A minibinder against an MmcB family DNA repair protein

The surface this binder covers is mostly one long helix near the C-terminus of an MmcB family DNA repair protein from Lactobacillaceae, together with aromatic side chains on the neighbouring strands. Its middle is hydrophobic, and its rim carries charges. The 64-residue binder lays its second and third helices across it.

Target sequence: MKTALTKEIELALIYSTKSKKGVYGALEVTPTKTSYGPGYERCDYVTFGSNSEIVCYEIKVSISDFESKNKQTYLGDKNYLVIPKKLLDDVRKTHKLRSGIGIISYDCGTFKIEKRCSRRNVNISERVALLEGIARAACRELEK

Starting binder: NKREKLLEEIEELESDSSVKISSVMSEILEEVAEKFEEYSEETAALILQVAKAYLKDKKELQKQ

Backbone model:
């Protein structure tokens, strides 16, 4: 069950990314993996840009959520952790965020890039699996 | 009409010859075509753009 703050951040993130021409987003994307093992890699929110750039966003609203052993999928070309601004210092003190993952803070409807992500090389097989996942997540619109 | 345009785009994707769309993607495209009026324009656009990128990448994989 999502908290009210999580839903607020999701809606704000969707609104912010949809304002960009040629950028689309889908919630709760699980790549179609050729081998399903334990622990699916589900992304909270994924955008697909007109240049075929895939950006993955993981939303964490508490330090315990951030430190949990739940899989954090950072499978896009660019990947961001999205947190309330009040959590920023706590997250940085953990030193547990993987290298190359950016940080976006949320405060009262406004996003700020606190750390820029690195672009990673997504191989073609991985992209195919992720693209299928995005399409499948988009189809869930009619299930709501 | 908009449904006919969608069907034409799907046919163009599939007509890219020797590259086969996966059963997952094919089922998704069939559902979007069948339920065209129920999907938002934004969702249909997302699915089509993703399908185009998917086909391009599958074609590249096939060369390997």
């Amino acid at each position: 069950m999502k908290t009210a703050l999580t839903k607020e951040i999701e809606l704000a993130l969707i609104y912010s990314t949809k304002s960009k021409k040629g950028v689309y987003g889908a919630l709760e994307v699980t790549p179609t993996k050729t081998s399903y093992g334990p622990g699916y890699e589900r992304c909270d929110y994924v955008t697909f840009g007109s240049n075929s750039e895939i950006v993955c966003y993981e939303i964490k609203v508490s330090i315990s959520d951030f430190e949990s052993k739940n899989k954090q999928t950072y499978l896009g070309d660019k990947n961001y952790l999205v947190i309330p601004k009040k959590l920023l210092d706590d997250v940085r003190k953990t030193h547990k965020l993987r290298s190359g993952i950016g940080i976006i803070s949320y405060d009262c409807g406004t996003f700020k890039i606190e750390k820029r992500c690195s672009r990673r090389n997504v191989n073609i097989s991985e992209r195919v699996a992720l693209l299928e996942g995005i399409a499948r997540a988009a189809c869930r619109e009619l299930e709501k | 009409n908009k449904r006919e345009k969608l069907l034409e785009e799907i046919e163009e994707l599939e007509s890219d010859s020797s590259v086969k769309i996966s059963s997952v993607m094919s089922e998704i495209l069939e559902e979007v075509a069948e339920k065209f009026e129920e999907y938002s324009e934004e969702t249909a656009a997302l699915i089509l753009q993703v399908a185009k990128a998917y086909l391009k990448d599958k074609k590249e994989l096939q060369k390997q």

All structures and outcomes here are a model's predictions, and none has been measured. Each mutant is made from, and compared with, the best design so far.

Ile28→Leu + Leu46→Ile greatly weakens predicted binding. On the binder's second helix, residue 28 trades target Arg136 for Ala138. On the third, residue 46 keeps target Tyr24 but leaves Ile134 and Ala138 for Gly22. Both mutations merely move a branch point, so shape probably matters here, though neither can be blamed alone.

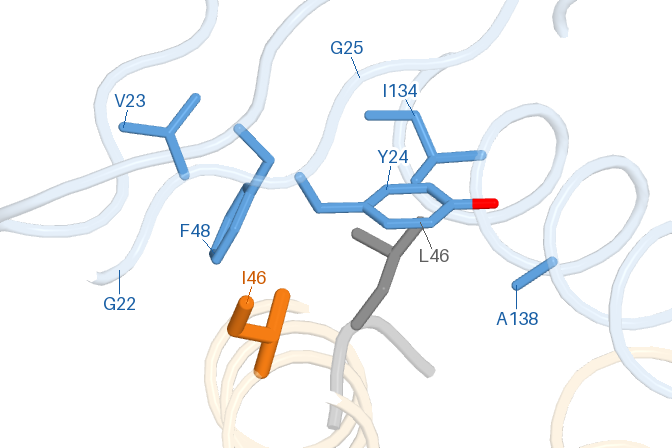
Leu46→Ile near target Tyr24, Ile134 and Ala138, with the old side chain gray, the new one orange and target residues blue. Dashes in these pictures mark polar contacts in a single prediction; the description keeps to bonds found in a majority of the models.

The way I read the prediction, Met25→Phe + Glu42→Lys is a heavy loss for binding. Binder Met25 originally lies against target Glu132 and Ala135, while binder Glu42 forms a salt bridge with target Lys18. The model cannot place the mutant reliably, so the rigid ring and the reversed charge both remain suspects.

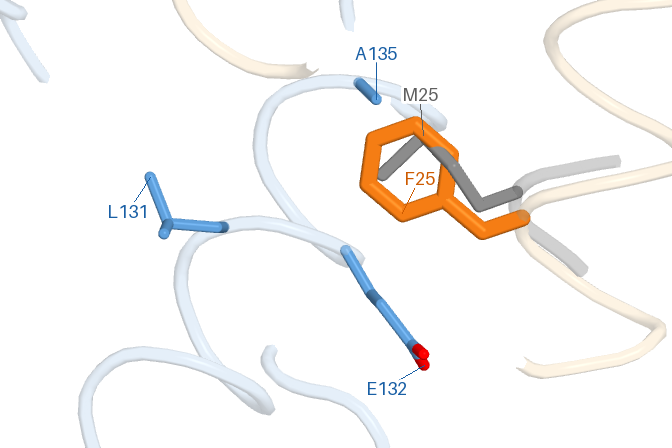
Met25→Phe beside target Leu131, Glu132 and Ala135.

Given Val50→Leu, the model expects sharply diminished binding. Binder Val50 sits midway along the third helix, among target Phe48, Leu131 and Ile134, and with leucine no dependable binding mode emerges. Since leucine is also hydrophobic, I suspect there is no room for its extra carbon.

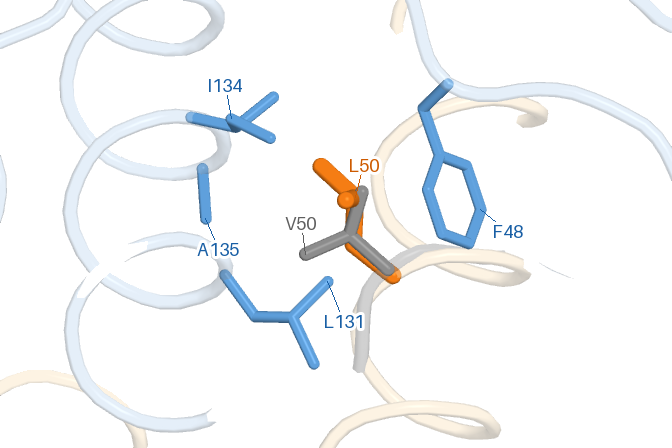
Val50→Leu among target Phe48, Leu131 and Ile134.

Glu42→Lys on its own weakens modelled binding severely. The salt bridge to target Lys18 disappears, the new lysine rests on target Tyr24, and binder Ser40 loses a hydrogen bond to target Glu141. Putting a positive charge beside Lys18 is the likely cause, and it needs no help from the earlier phenylalanine to do harm.

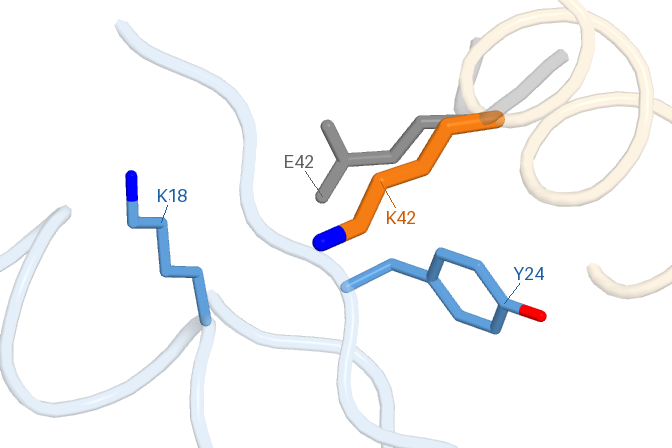
Glu42→Lys with target Lys18 and Tyr24.

As I see it, Ser22→Pro + Asp57→Ala is a large predicted loss. Proline removes a hydrogen bond from the loop before the binder's second helix to target Glu132. Alanine, on the third helix, gives up a salt bridge with target Arg127 and only grazes the nearby hydrophobic residues. Binder Glu42 also loses its bridge, and I cannot apportion the damage from this pair.

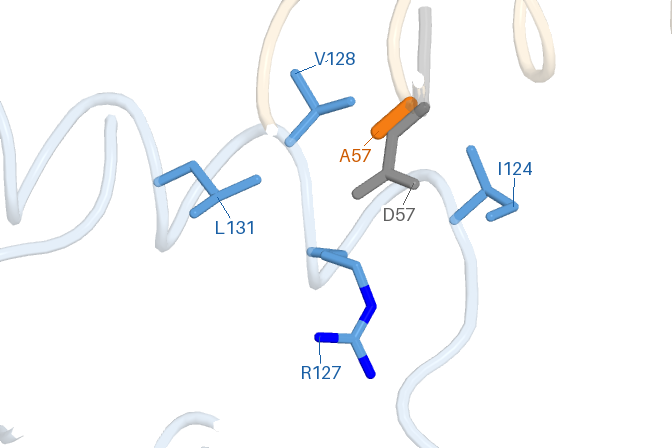
Asp57→Ala near target Ile124, Arg127, Val128 and Leu131.

With Glu38→Ile + Glu42→Asp + Glu60→Asp, the model expects much poorer binding. These binder glutamates originally reach target Leu142, Lys18 and Ile124, respectively. Aspartate keeps the charge but shortens the reach, which may matter, although the mutant's placement is too uncertain to tell.

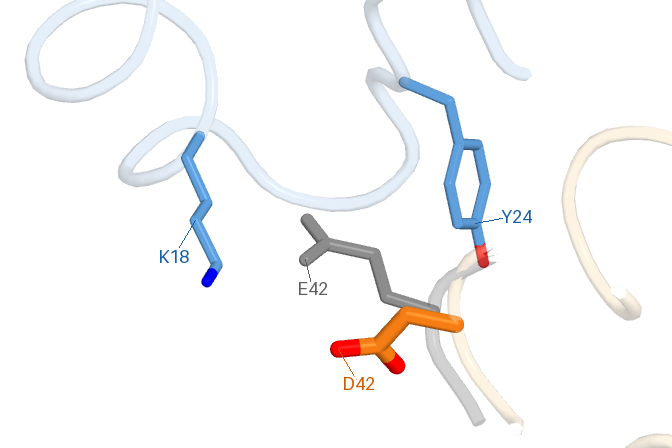
Glu42→Asp with target Lys18 and Tyr24.

Ser40→Thr + Gln49→Glu leaves predicted binding about unchanged. In the loop between the binder's second and third helices, Ser40 hydrogen-bonds to target Glu141 through both backbone and side chain, whereas threonine holds no lasting contact. Binder residue 49 stays against target Phe48. Either both mutations matter little or they offset each other, and the starting design stays in place.

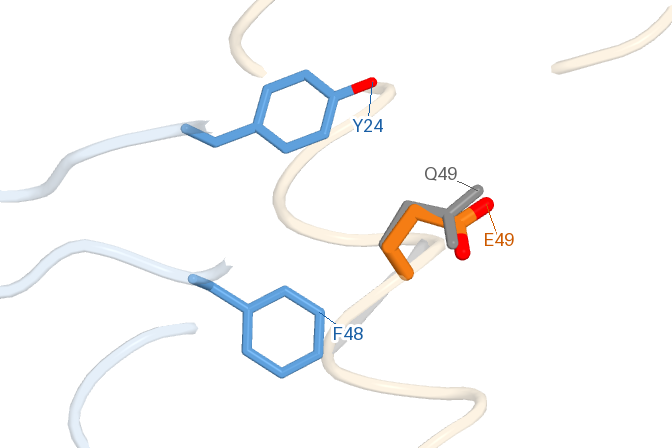
Gln49→Glu in the double mutant, beside target Tyr24 and Phe48.

By my reading, Gln49→Glu alone is a gain for predicted binding. This third-helix residue still lies on target Phe48, and binder Tyr39 picks up target Glu141. The new charge has no evident partner, so the contacts do not really explain the gain. The comparison does suggest that threonine at position 40 cancels it. This mutant becomes the best design so far.

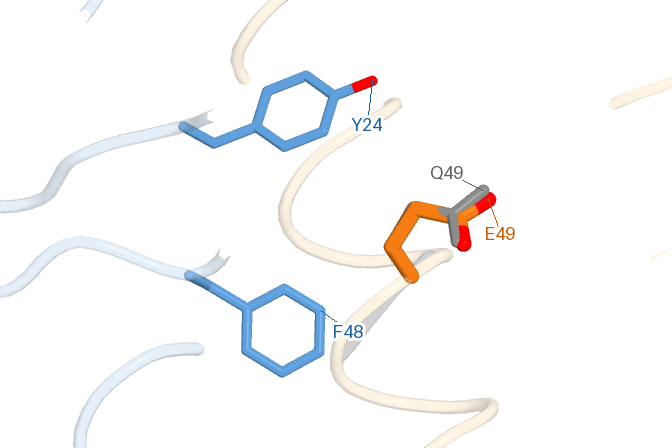
Gln49→Glu alone, beside target Tyr24 and Phe48.

Given Glu12→Ala + Glu31→Lys + Leu55→Val, the model expects improved binding. Binder Glu31, on the second helix, has no steady partner, but lysine there lies along target Cys139 and forms a salt bridge with Glu143. Binder Thr43 gains target Leu142 as Lys35 and Glu38 release it. The charge pairing is the tempting explanation, though residues 12 and 55, which stay off the target, could act through the binder's fold. All three mutations are carried forward.

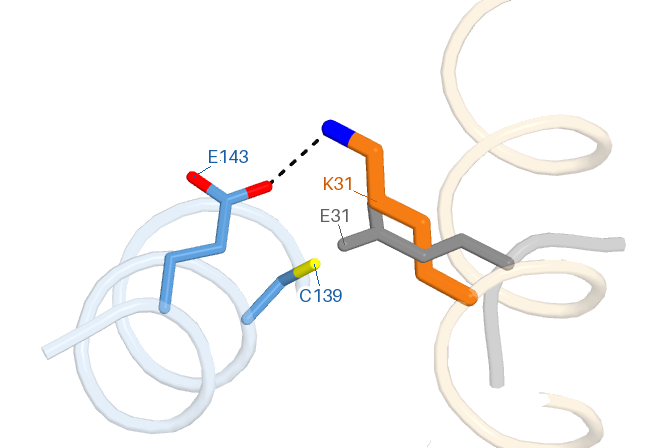
Glu31→Lys with target Cys139 and Glu143.

Tyr39→Trp leaves computed binding essentially where it is. The larger ring in the binder's loop keeps target Leu142 and extends to Glu143. This edge of the site seems to accommodate extra bulk without rewarding it, and tyrosine stays.

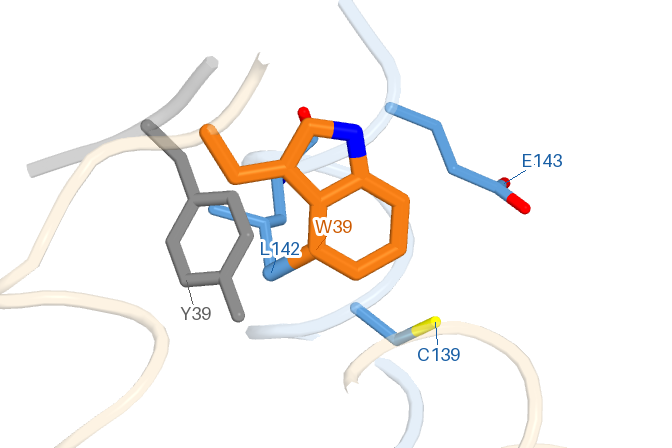
Tyr39→Trp near target Cys139, Leu142 and Glu143.

To my eye, Thr43→Arg + Val50→Trp + Asp57→Leu is a major loss in the prediction. Beforehand, binder Thr43 touches target Ala138 and Leu142, Val50 occupies the hydrophobic centre, and Asp57 pairs with target Arg127. Afterwards the model finds no convincing arrangement. Since even leucine fares badly at position 50, tryptophan is my first suspect, but the triple does not isolate it.

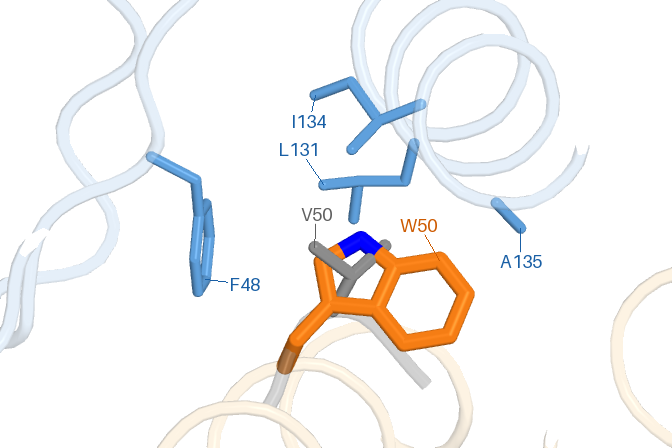
Val50→Trp among target Phe48, Leu131 and Ile134.

For Ile28→Met + Lys31→Arg + Tyr54→Phe, expected binding is greatly diminished. Methionine keeps isoleucine's target neighbours, Ala135, Arg136 and Cys139. Arginine only brushes target Cys139 and Glu143, losing the salt bridge, and phenylalanine on the third helix keeps target Val128 but exchanges Leu131 for Glu132. Each mutation looks conservative, yet together they appear to disturb both charge pairing and hydrophobic fit.

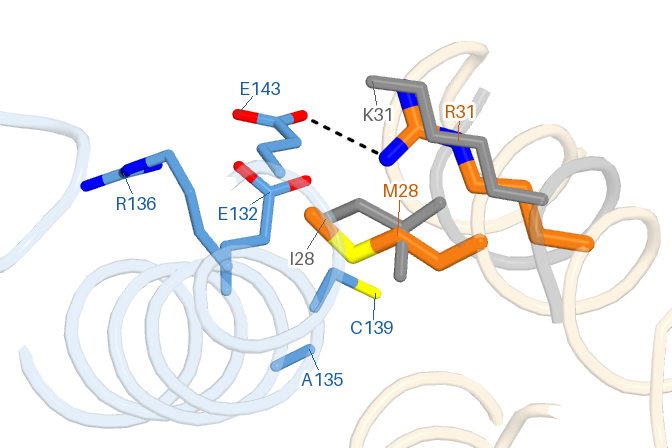
Ile28→Met and Lys31→Arg along target Ala135, Arg136, Cys139 and Glu143.

Ser22→Pro by itself weakens predicted binding drastically. The hydrogen bond to target Glu132 gives way to a glancing touch. Proline has no hydrogen-bond donor and also restricts the binder's loop, and either could be responsible. The earlier pairing with Asp57→Ala therefore says little about position 57.

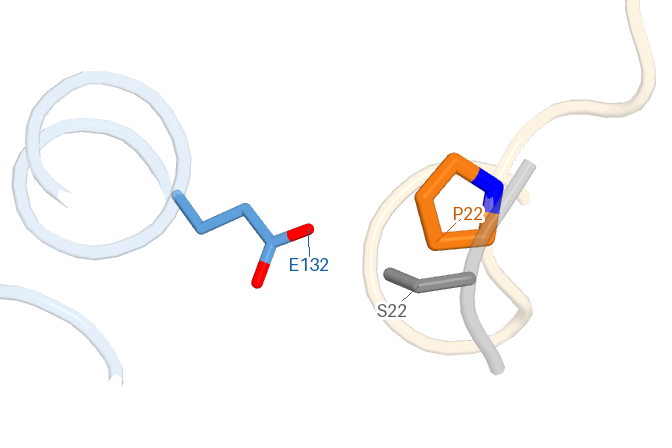
Ser22→Pro beside target Glu132.

I read Leu61→Phe as a large loss for modelled binding. Near the binder's C-terminus, leucine meets target Ile124 and Ser125, while phenylalanine retains only Ile124, and binder Glu60 slips off that residue. New contacts elsewhere, including a hydrogen bond from binder Tyr54 to target Glu132, do not compensate. Perhaps the ring changes how this end of the helix sits.

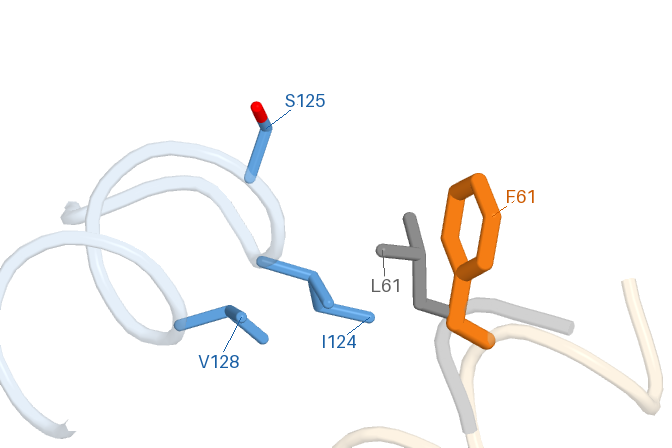
Leu61→Phe near target Ile124, Ser125 and Val128.

Given Glu14→Ala + Asp57→Leu, the model expects stronger binding. Binder residue 57 loses its salt bridge to target Arg127 and its contact with Ile124, but leucine still lies against the arginine, plausibly along its aliphatic stem. Binder Lys35 and Glu38 regain target Leu142, and binder Tyr39 hydrogen-bonds to the backbone of target Cys139. Residue 14, on the binder's first helix, stays clear of the target but may contribute indirectly. Both mutations join the best design so far.

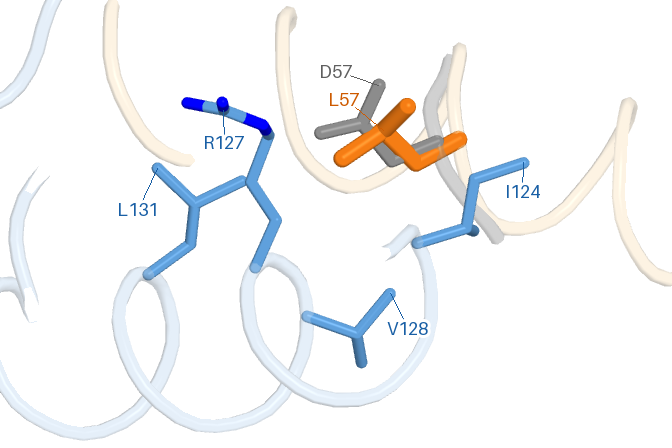
Asp57→Leu near target Ile124, Arg127, Val128 and Leu131.

Leu57→Ile + Leu61→Glu makes little difference to predicted binding. Isoleucine keeps target Arg127 and adds Val128, while glutamate nearly lets go of target Ile124. A gain may balance a loss, or position 61 may simply tolerate a flexible polar side chain better than a ring. Neither mutation is kept.

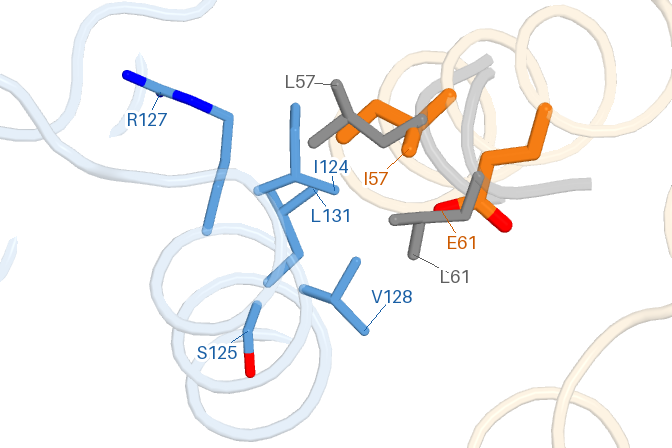
Leu57→Ile and Leu61→Glu with target Ile124, Arg127 and Val128.

The way I see it, Glu38→Ile + Ala53→Ile + Leu57→Arg is a severe predicted loss. Beforehand, binder Glu38 touches target Leu142, binder Ala53 fits against target Phe48 and Leu131, and binder Leu57 rests on target Arg127. The mutant has no trustworthy docked structure, so crowding at position 53 and repulsion between the arginines are only guesses.

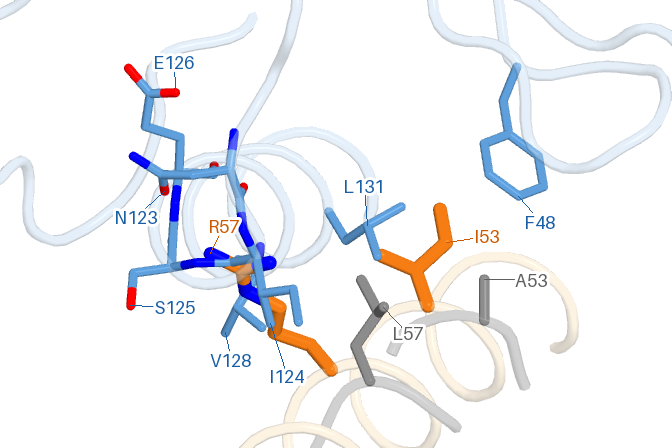
Leu57→Arg and Ala53→Ile, laid onto the earlier design's pose, near target Phe48, Ile124, Val128 and Leu131.

The best design overall carries Glu12→Ala + Glu14→Ala + Glu31→Lys + Gln49→Glu + Leu55→Val + Asp57→Leu, and its predicted binding is far better than that of the starting binder.

Final sequence: NKREKLLEEIEALASDSSVKISSVMSEILEKVAEKFEEYSEETAALILEVAKAYVKLKKELQKQ

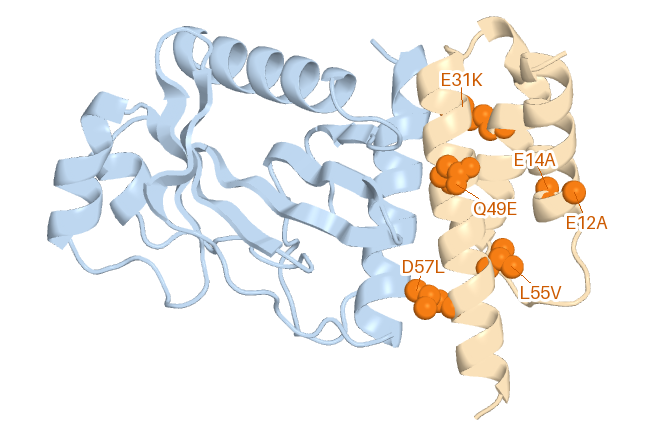
The whole final complex, with the target pale blue, the binder pale orange and side chains that differ from the start as orange spheres.

Against this target, the predictions favor a closely fitted hydrophobic centre. Binder Met25 and Ile28 cover the target helix around Ala135, while binder Leu46, Val50, Ala53 and Tyr54 cover the patch formed by target Tyr24, Phe48, Leu131 and Ile134. The case for a compact side chain is clearest at position 50, since the others are changed only in combination.

At the rim, they favor serines at binder positions 22 and 40 to hydrogen-bond with target Glu132 and Glu141, glutamate at 42 facing target Lys18, and glutamate at 49. Either tyrosine or tryptophan serves at 39. Lysine at 31 and leucine at 57 both arrive in improved combinations, although the lysine's salt bridge is absent from the final model and position 57 apparently needs none. The things to avoid are extra bulk at binder position 50, a positive charge at 42, proline at 22 and phenylalanine at 61.